# Designing a nanobody against an AlpA family phage regulatory protein

The target is an AlpA family phage regulatory protein from Enterobacteriaceae.

Target sequence: MMNNSQRFLRLHQVKEKTGFKKSWIYQQMRLKKFPAAIRIGSTHVAWLESDIEEWIKQQVSNSSLPEKSRAAVHDRKKYRRAK

Starting nanobody, numbered sequentially along the chain: EVQLVESGGGLVQPGGSLTLSCAASGFTIEDYILAWYRQAPGKKRELVAYIISPLLIRYMKSVKGRFTISRDNAKNSVYLQMNSLRAEDTAVYYCAAIPPPTSGAYWGQGTLVTVSS

A model of the two together, with the target as the first chain:
Amino acid sequence: MMNNSQRFLRLHQVKEKTGFKKSWIYQQMRLKKFPAAIRIGSTHVAWLESDIEEWIKQQVSNSSLPEKSRAAVHDRKKYRRAK
Amino acid sequence: EVQLVESGGGLVQPGGSLTLSCAASGFTIEDYILAWYRQAPGKKRELVAYIISPLLIRYMKSVKGRFTISRDNAKNSVYLQMNSLRAEDTAVYYCAAIPPPTSGAYWGQGTLVTVSS
Repeated sequence: MMNNSQRFLRLHQVKEKTGFKKSWIYQQMRLKKFPAAIRIGSTHVAWLESDIEEWIKQQVSNSSLPEKSRAAVHDRKKYRRAK
Repeated sequence: EVQLVESGGGLVQPGGSLTLSCAASGFTIEDYILAWYRQAPGKKRELVAYIISPLLIRYMKSVKGRFTISRDNAKNSVYLQMNSLRAEDTAVYYCAAIPPPTSGAYWGQGTLVTVSS
């Protein structure tokens, strides 16, 4: 083991850190748009914390992000807000 | 329909404090990365701070320890508390909501912060 502070996160920790739901995380992993889990032992998977943090940083690092259309966007989150 | 509206900018002396607010309408901020950017005249827009959850908040080096970003999902709002302001903090501050994985953002129109004697 490296002597630095690398840390593995299980799914519930990824959900807590990011606020994303399980289904969203797995959907984005299937699309290769979220960091892949790595195998820990024979039956467990986890994420490197640094991979999650770097992924988030990449989402915000472009200070010239294109303006999203405001007129035609279907808000796919409205069904979640009912709770 | 989608809007982000910043407020709270103004003229303040060095060492002073301001609270910037950003109210979202037409969408819910819950599943978005929320960020503050700033742009001084003649310079490129730069990332100041971002928040996705209480466990993942990050700041640019020059504002760490002085600025605090927070979000209130119930009020559909994001905030930037700015303390110990310096002349180099003078800029138009923009709120952004970034849907991950990002392909763009909703941007506010900006609020001017001037730090001057």

Every structure and binding outcome here is a computed prediction rather than a measurement.

## Trial 1

Problem: What does glutamine in place of Ser53, in the binder's CDR2, do?

Solution: Predicted binding is greatly reduced. Serine hydrogen-bonds to the backbone of target Lys17, whereas the glutamine variant cannot be placed reliably on the target. The longer side chain may not fit so close to that backbone. The starting sequence remains the working design.

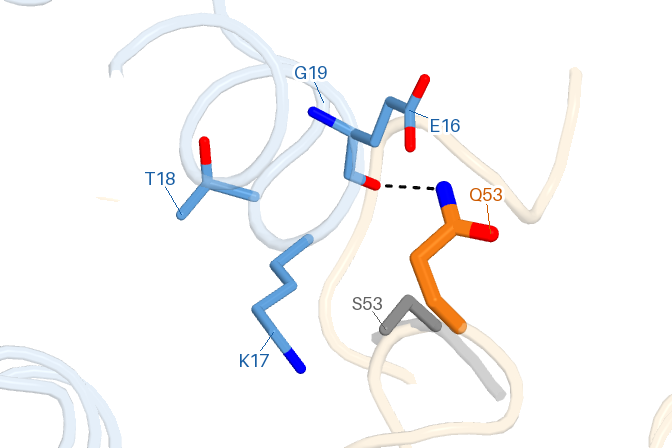
Glutamine (orange) in place of Ser53 (gray), with target Glu16, Lys17, Thr18 and Gly19 in blue. Only one of the repeated predictions is pictured each time, with dashes for its possible hydrogen bonds; the text goes by what most predictions agree on, which may be fewer bonds.

## Trial 2

Problem: How does CDR2 take leucine in place of Ile52 together with threonine in place of Ser53?

Solution: The pair is far superior by the score and enters the working design. Leu52 keeps isoleucine's contacts with target Thr18 and Phe20 and also reaches Ile56. Thr53 retains the hydrogen bond to the target's Lys17 backbone and adds packing against Lys17 and Thr18.

As the binder shifts, its Ile98 meets target Ser63, while its Val2 and Asp31 release target Arg70 and Arg80, respectively. A snugger CDR2 plausibly explains the gain, though neither change can be credited alone.

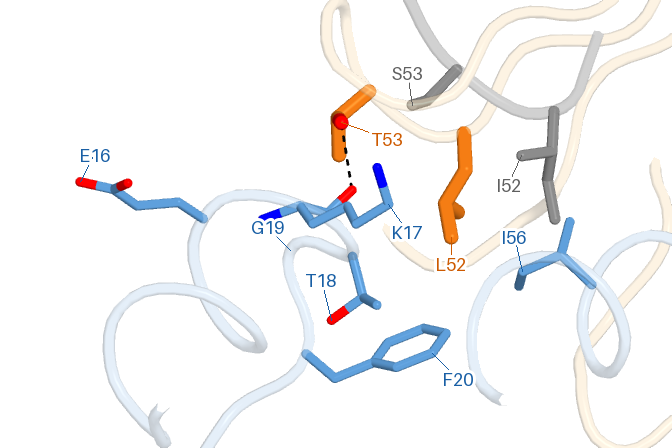
Leucine in place of Ile52 and threonine in place of Ser53, with target Glu16 through Phe20 and Ile56.

## Trial 3

Problem: What follows from leucine in place of Pro101, in CDR3?

Solution: This variant is expected to be a weaker binder, so proline stays. Both side chains lie against target Trp24, Gln28 and Lys33. In a shifted pose, leucine adds contact with target Trp55 and a backbone hydrogen bond to Gln59. These gains do not explain the decline; perhaps proline's rigid ring helps shape the loop.

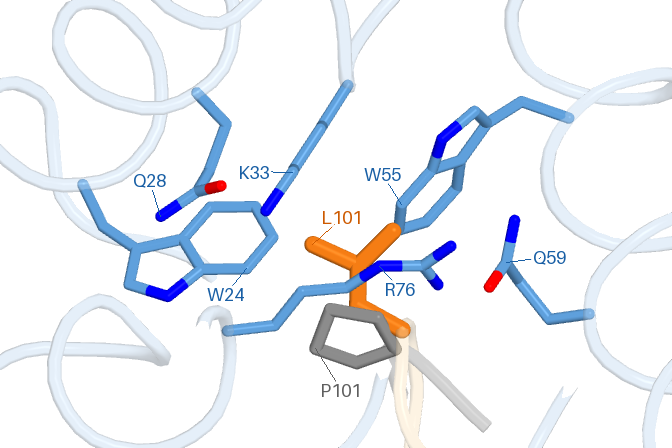
Leucine in place of Pro101, with the old binder laid onto the new pose, beside target Trp24, Gln28, Lys33, Trp55 and Gln59.

## Trial 4

Problem: In the same loop, what about glutamate in place of Pro99?

Solution: Predicted binding is improved, and the change is kept. Neither residue holds a steady contact with the target, but the pose adjusts. Binder Ile98 and Pro100 now rest against target Gln59, and binder Ser103 hydrogen-bonds to its backbone. The benefit may therefore be indirect, arising from how CDR3 settles.

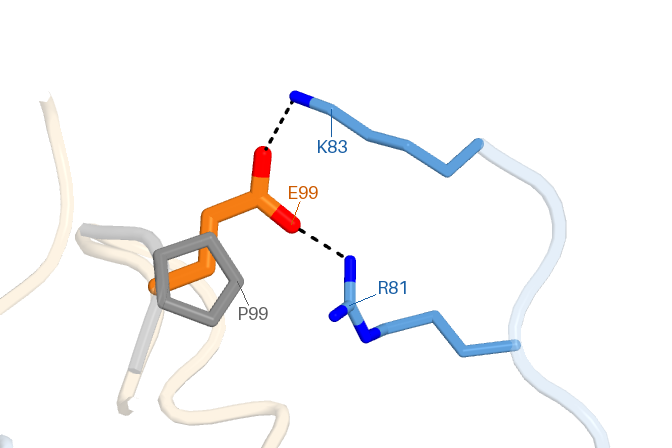
Glutamate in place of Pro99, with target Arg81 and Lys83.

## Trial 5

Problem: Suppose the binder has serine in place of Thr53 in CDR2 and proline in place of Ser103 in CDR3. How does it fare?

Solution: It is inferior by the score, and both changes are dropped. Ser53 hydrogen-bonds to the target backbone at Glu16 and Lys17 but lacks threonine's packing. Pro103 only grazes target Lys68, giving up serine's hydrogen bonds to Gln59 and its contacts with Gln59, Asn62 and Ser63. Proline has no hydroxyl or backbone NH to offer, although either change could be responsible.

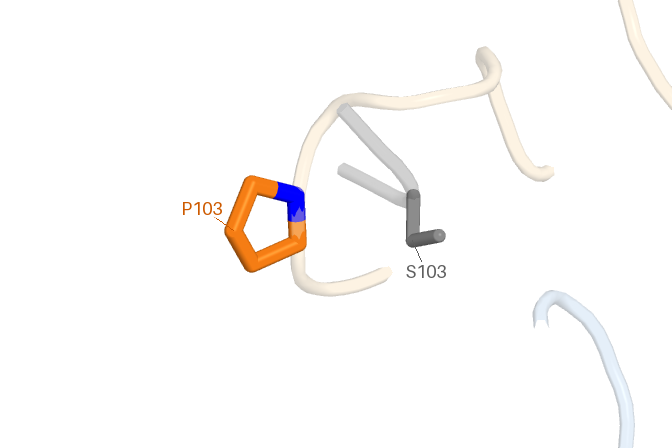
Proline in place of Ser103, with the old binder laid onto the new pose and no target residue near enough to draw.

## Trial 6

Problem: Does valine in place of Ile33, in CDR1, make a difference?

Solution: Predicted binding is essentially unchanged, and Ile33 stays. Isoleucine touches target Ile56, Gln59 and Val60, while valine, one carbon smaller, reaches only Ile56. Binder Leu52 also slips off target Phe20. The contacts do not explain why these losses cost so little.

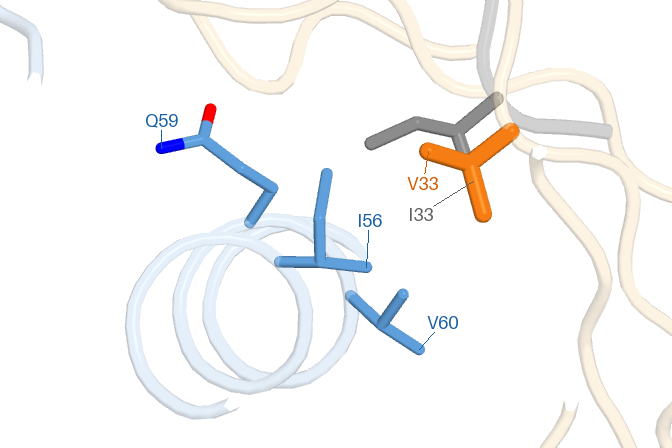
Valine in place of Ile33, with target Ile56, Gln59 and Val60.

## Trial 7

Problem: What comes of glutamine in place of Thr53 in CDR2, combined with asparagine in place of Gly104 in CDR3?

Solution: A much weaker binder is expected, and the pair is set aside. Gln53 lies against target Lys17, Thr18 and Gly19 but lacks threonine's hydrogen bond to the Lys17 backbone. Binder Leu55 loses its packing there too. Position 104 makes no stable contact either way. Trial 1 casts suspicion on glutamine, though losing a flexible glycine could also matter.

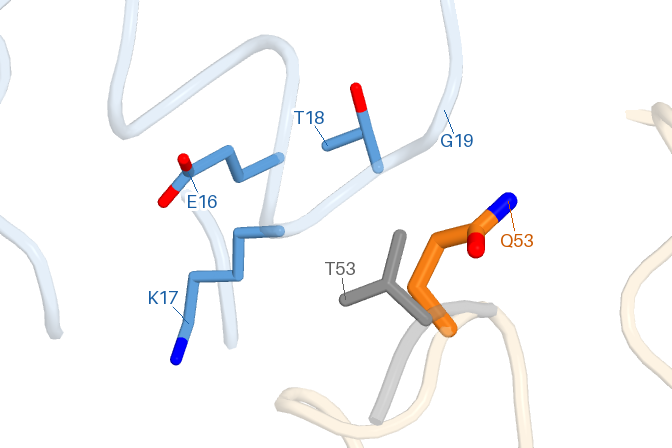
Glutamine in place of Thr53, with target Glu16, Lys17, Thr18 and Gly19.

## Trial 8

Problem: How does asparagine in place of Ile98, in CDR3, affect the design?

Solution: It reduces predicted binding, so isoleucine is retained. Ile98 covers target Gln59, Val60 and Ser63, and asparagine trades that packing for a hydrogen bond to the Gln59 backbone. Binder Ser103 meanwhile loses its hold on target Gln59. A polar group seems a poor substitute for hydrophobic bulk here.

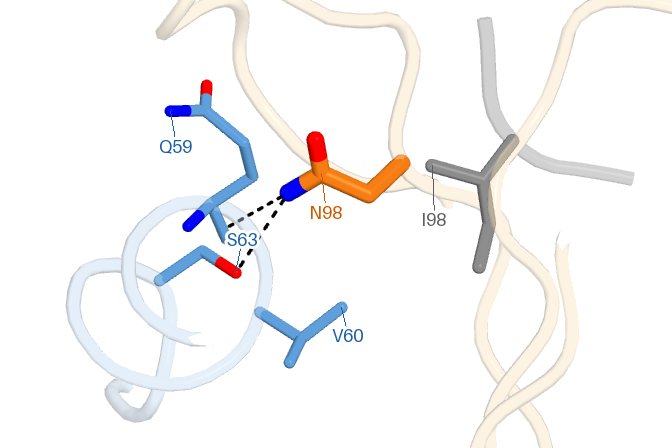
Asparagine in place of Ile98, with target Gln59, Val60 and Ser63.

## Trial 9

Problem: What happens with histidine in place of Tyr50, in CDR2?

Solution: By the score, histidine is inferior, and it is not kept. Tyrosine spans target Ile56 and Val60, whereas the smaller ring reaches only Val60. In the altered pose, binder Arg58 loses its salt bridge to target Glu53 and sits near the like charge of target Lys57. Both thinner packing and poorer charge pairing may contribute.

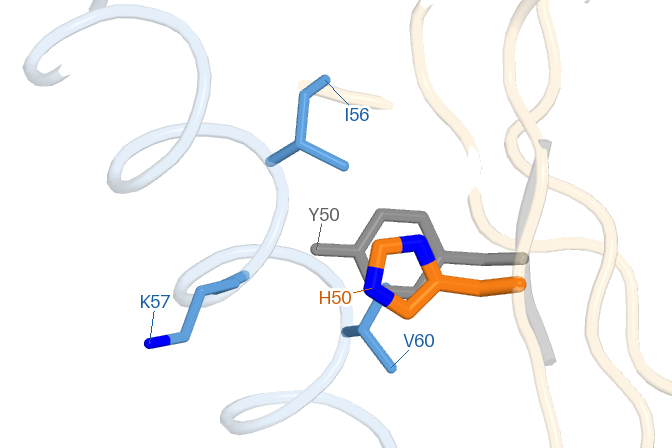
Histidine in place of Tyr50, with target Ile56, Lys57 and Val60.

## Trial 10

Problem: Take leucine in place of Thr53 and histidine in place of Leu55, both in CDR2. What is the result?

Solution: Predicted binding is sharply reduced, and the working design stands. Leu53 has no hydroxyl to bond with the target backbone and only brushes Lys17, Thr18 and Gly19. His55 loses leucine's packing against target Glu16 and Lys17, along with its backbone hydrogen bond to Lys17. Binder Val2 regains target Arg70, apparently without making up the loss. The two changes cannot be weighed separately.

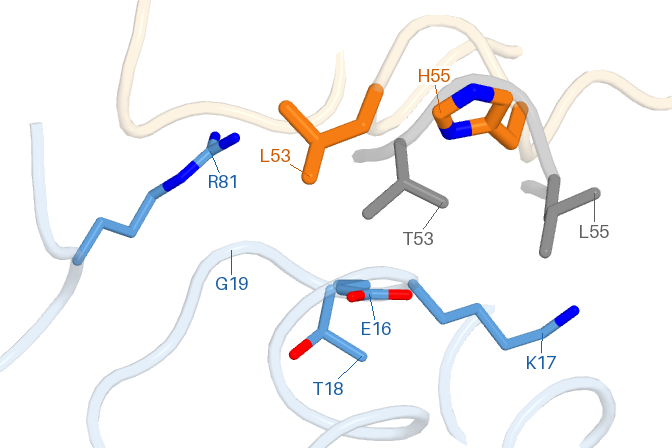
Leucine in place of Thr53 and histidine in place of Leu55, with target Glu16 through Gly19 and Arg81.

## Trial 11

Problem: Where does glutamine in place of Tyr106, in CDR3, leave the design?

Solution: The two versions are about level by the score, and tyrosine stays. Neither side chain engages the target consistently in this pose, which fits the lack of effect.

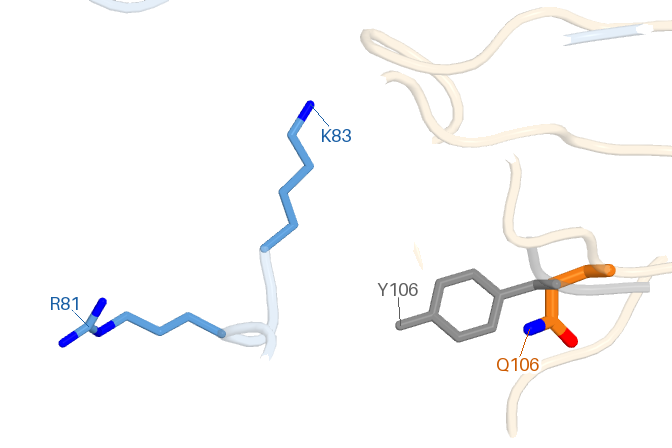
Glutamine in place of Tyr106, with target Arg81 and Lys83.

## Trial 12

Problem: What is the effect of glycine in place of Asp31, in CDR1?

Solution: The variant is expected to be a stronger binder and becomes the working design. Both residues only skim target Phe20, so although the pose moves, the contacts offer no explanation. Removing a charge beside an aromatic ring might help, as might greater backbone freedom.

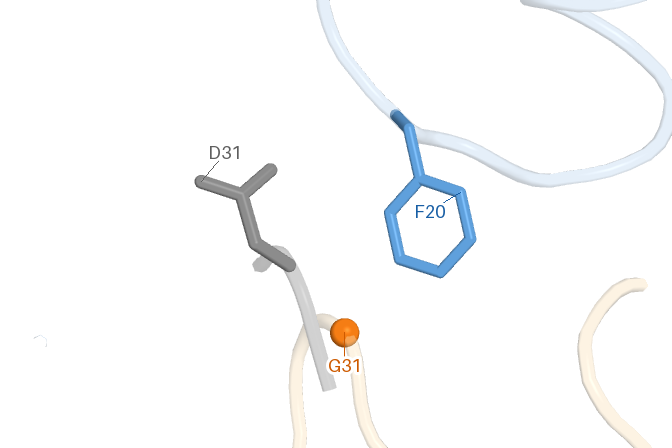
Glycine in place of Asp31, with target Phe20.

## Trial 13

Problem: Next door in CDR1, what about lysine in place of Tyr32?

Solution: Predicted binding remains about the same, and the change is not adopted. The pose shifts, but neither the aromatic ring nor the charged chain finds a lasting partner on the target.

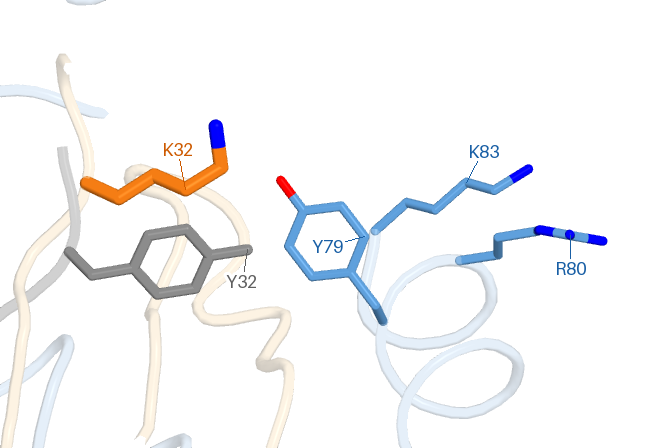
Lysine in place of Tyr32, with target Tyr79, Arg80 and Lys83.

## Trial 14

Problem: How does leucine in place of Ile33, also in CDR1, compare?

Solution: Leucine is inferior by the score, so Ile33 remains. Contact with target Ile56 and Val60 survives, while that with Gln59 disappears. Yet valine also gives up Gln59 in trial 6, with no clear penalty. The position may instead prefer branching next to the backbone, which isoleucine and valine share.

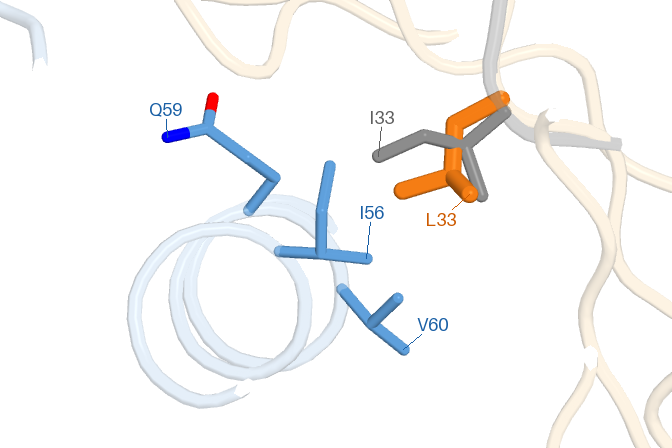
Leucine in place of Ile33, with target Ile56, Gln59 and Val60.

## Trial 15

Problem: What does glycine in place of Glu99 do in CDR3?

Solution: Predicted binding is reduced, and glutamate is kept. Its glancing contact with target Arg80 vanishes, and binder Ser103 stops packing against target Gln59, although binder Tyr37 and Tyr50 gain contacts. Since glutamate outperforms both rigid proline and flexible glycine, it may support a suitable loop shape or be drawn toward the target's positively charged tail.

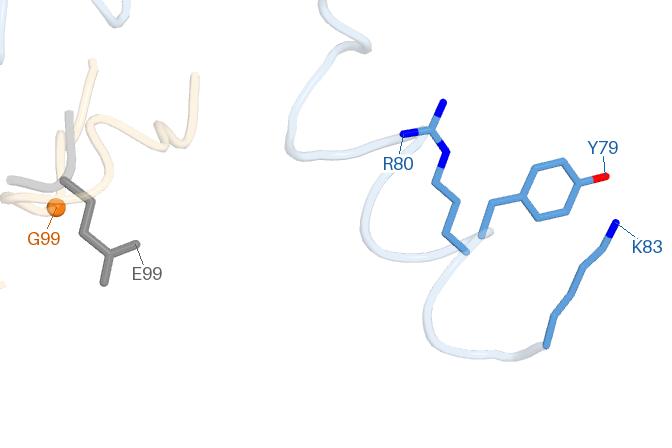
Glycine in place of Glu99, with target Tyr79, Arg80 and Lys83.

## Trial 16

Problem: How does the design respond to glutamate in place of Tyr106, in CDR3?

Solution: The score shows no clear difference, and tyrosine is retained. In the current working design, Tyr106 leans on target Arg76, while glutamate forms no steady contact despite its complementary charge. That packing appears to contribute little.

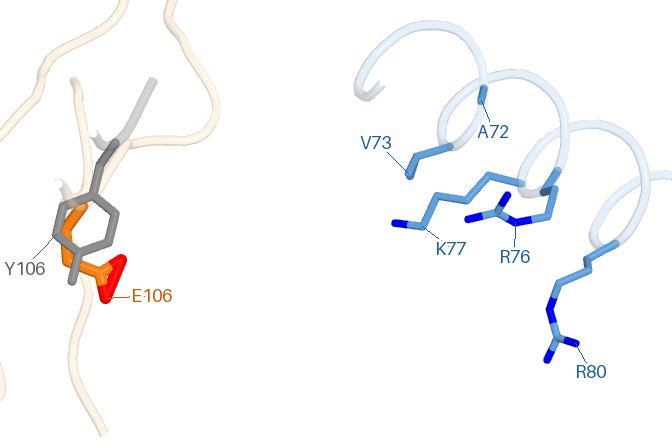
Glutamate in place of Tyr106, with target Ala72, Val73, Arg76, Lys77 and Arg80.

## What this target wants from a binder

The best design carries glycine in place of Asp31, leucine in place of Ile52, threonine in place of Ser53 and glutamate in place of Pro99. It is expected to be a far stronger binder than the start, and its interface is modelled with confidence.

Final sequence: EVQLVESGGGLVQPGGSLTLSCAASGFTIEGYILAWYRQAPGKKRELVAYILTPLLIRYMKSVKGRFTISRDNAKNSVYLQMNSLRAEDTAVYYCAAIEPPTSGAYWGQGTLVTVSS

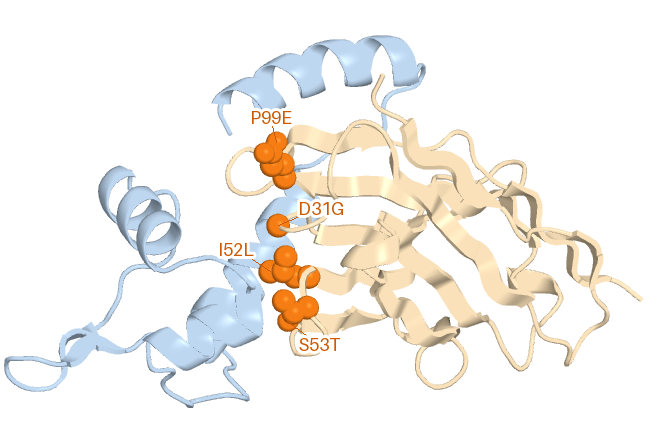
The whole final complex, with the target pale blue, the binder pale orange and side chains that differ from the start as orange spheres.

The predictions favor hydrophobic cover over target Ile56 and Val60, supplied by binder Ile33, Leu47, Tyr50, Leu52, Leu56 and Ile98, with a salt bridge from binder Arg58 to target Glu53 alongside. Valine is tolerated at position 33, but leucine there, histidine at 50 and asparagine at 98 are disfavored.

Against target Lys17 and Thr18, they favor a small hydroxyl-bearing residue at binder position 53, with Leu52 and Leu55 nearby. Threonine offers both a hydrogen bond and packing. Every variant with a larger residue at 53 fares far worse, though only glutamine is tested alone.

In CDR3, the favored arrangement keeps Pro100 against target Phe20 and Trp55, Pro101 against target Trp24, and Ser103 hydrogen-bonded to target Gln59. At the margins, binder Gly31 and Glu99 improve predicted binding with little direct contact, while positions 32 and 106 tolerate the changes tried. The predictions argue against adding bulk merely to gain contacts, as leucine at 101 shows.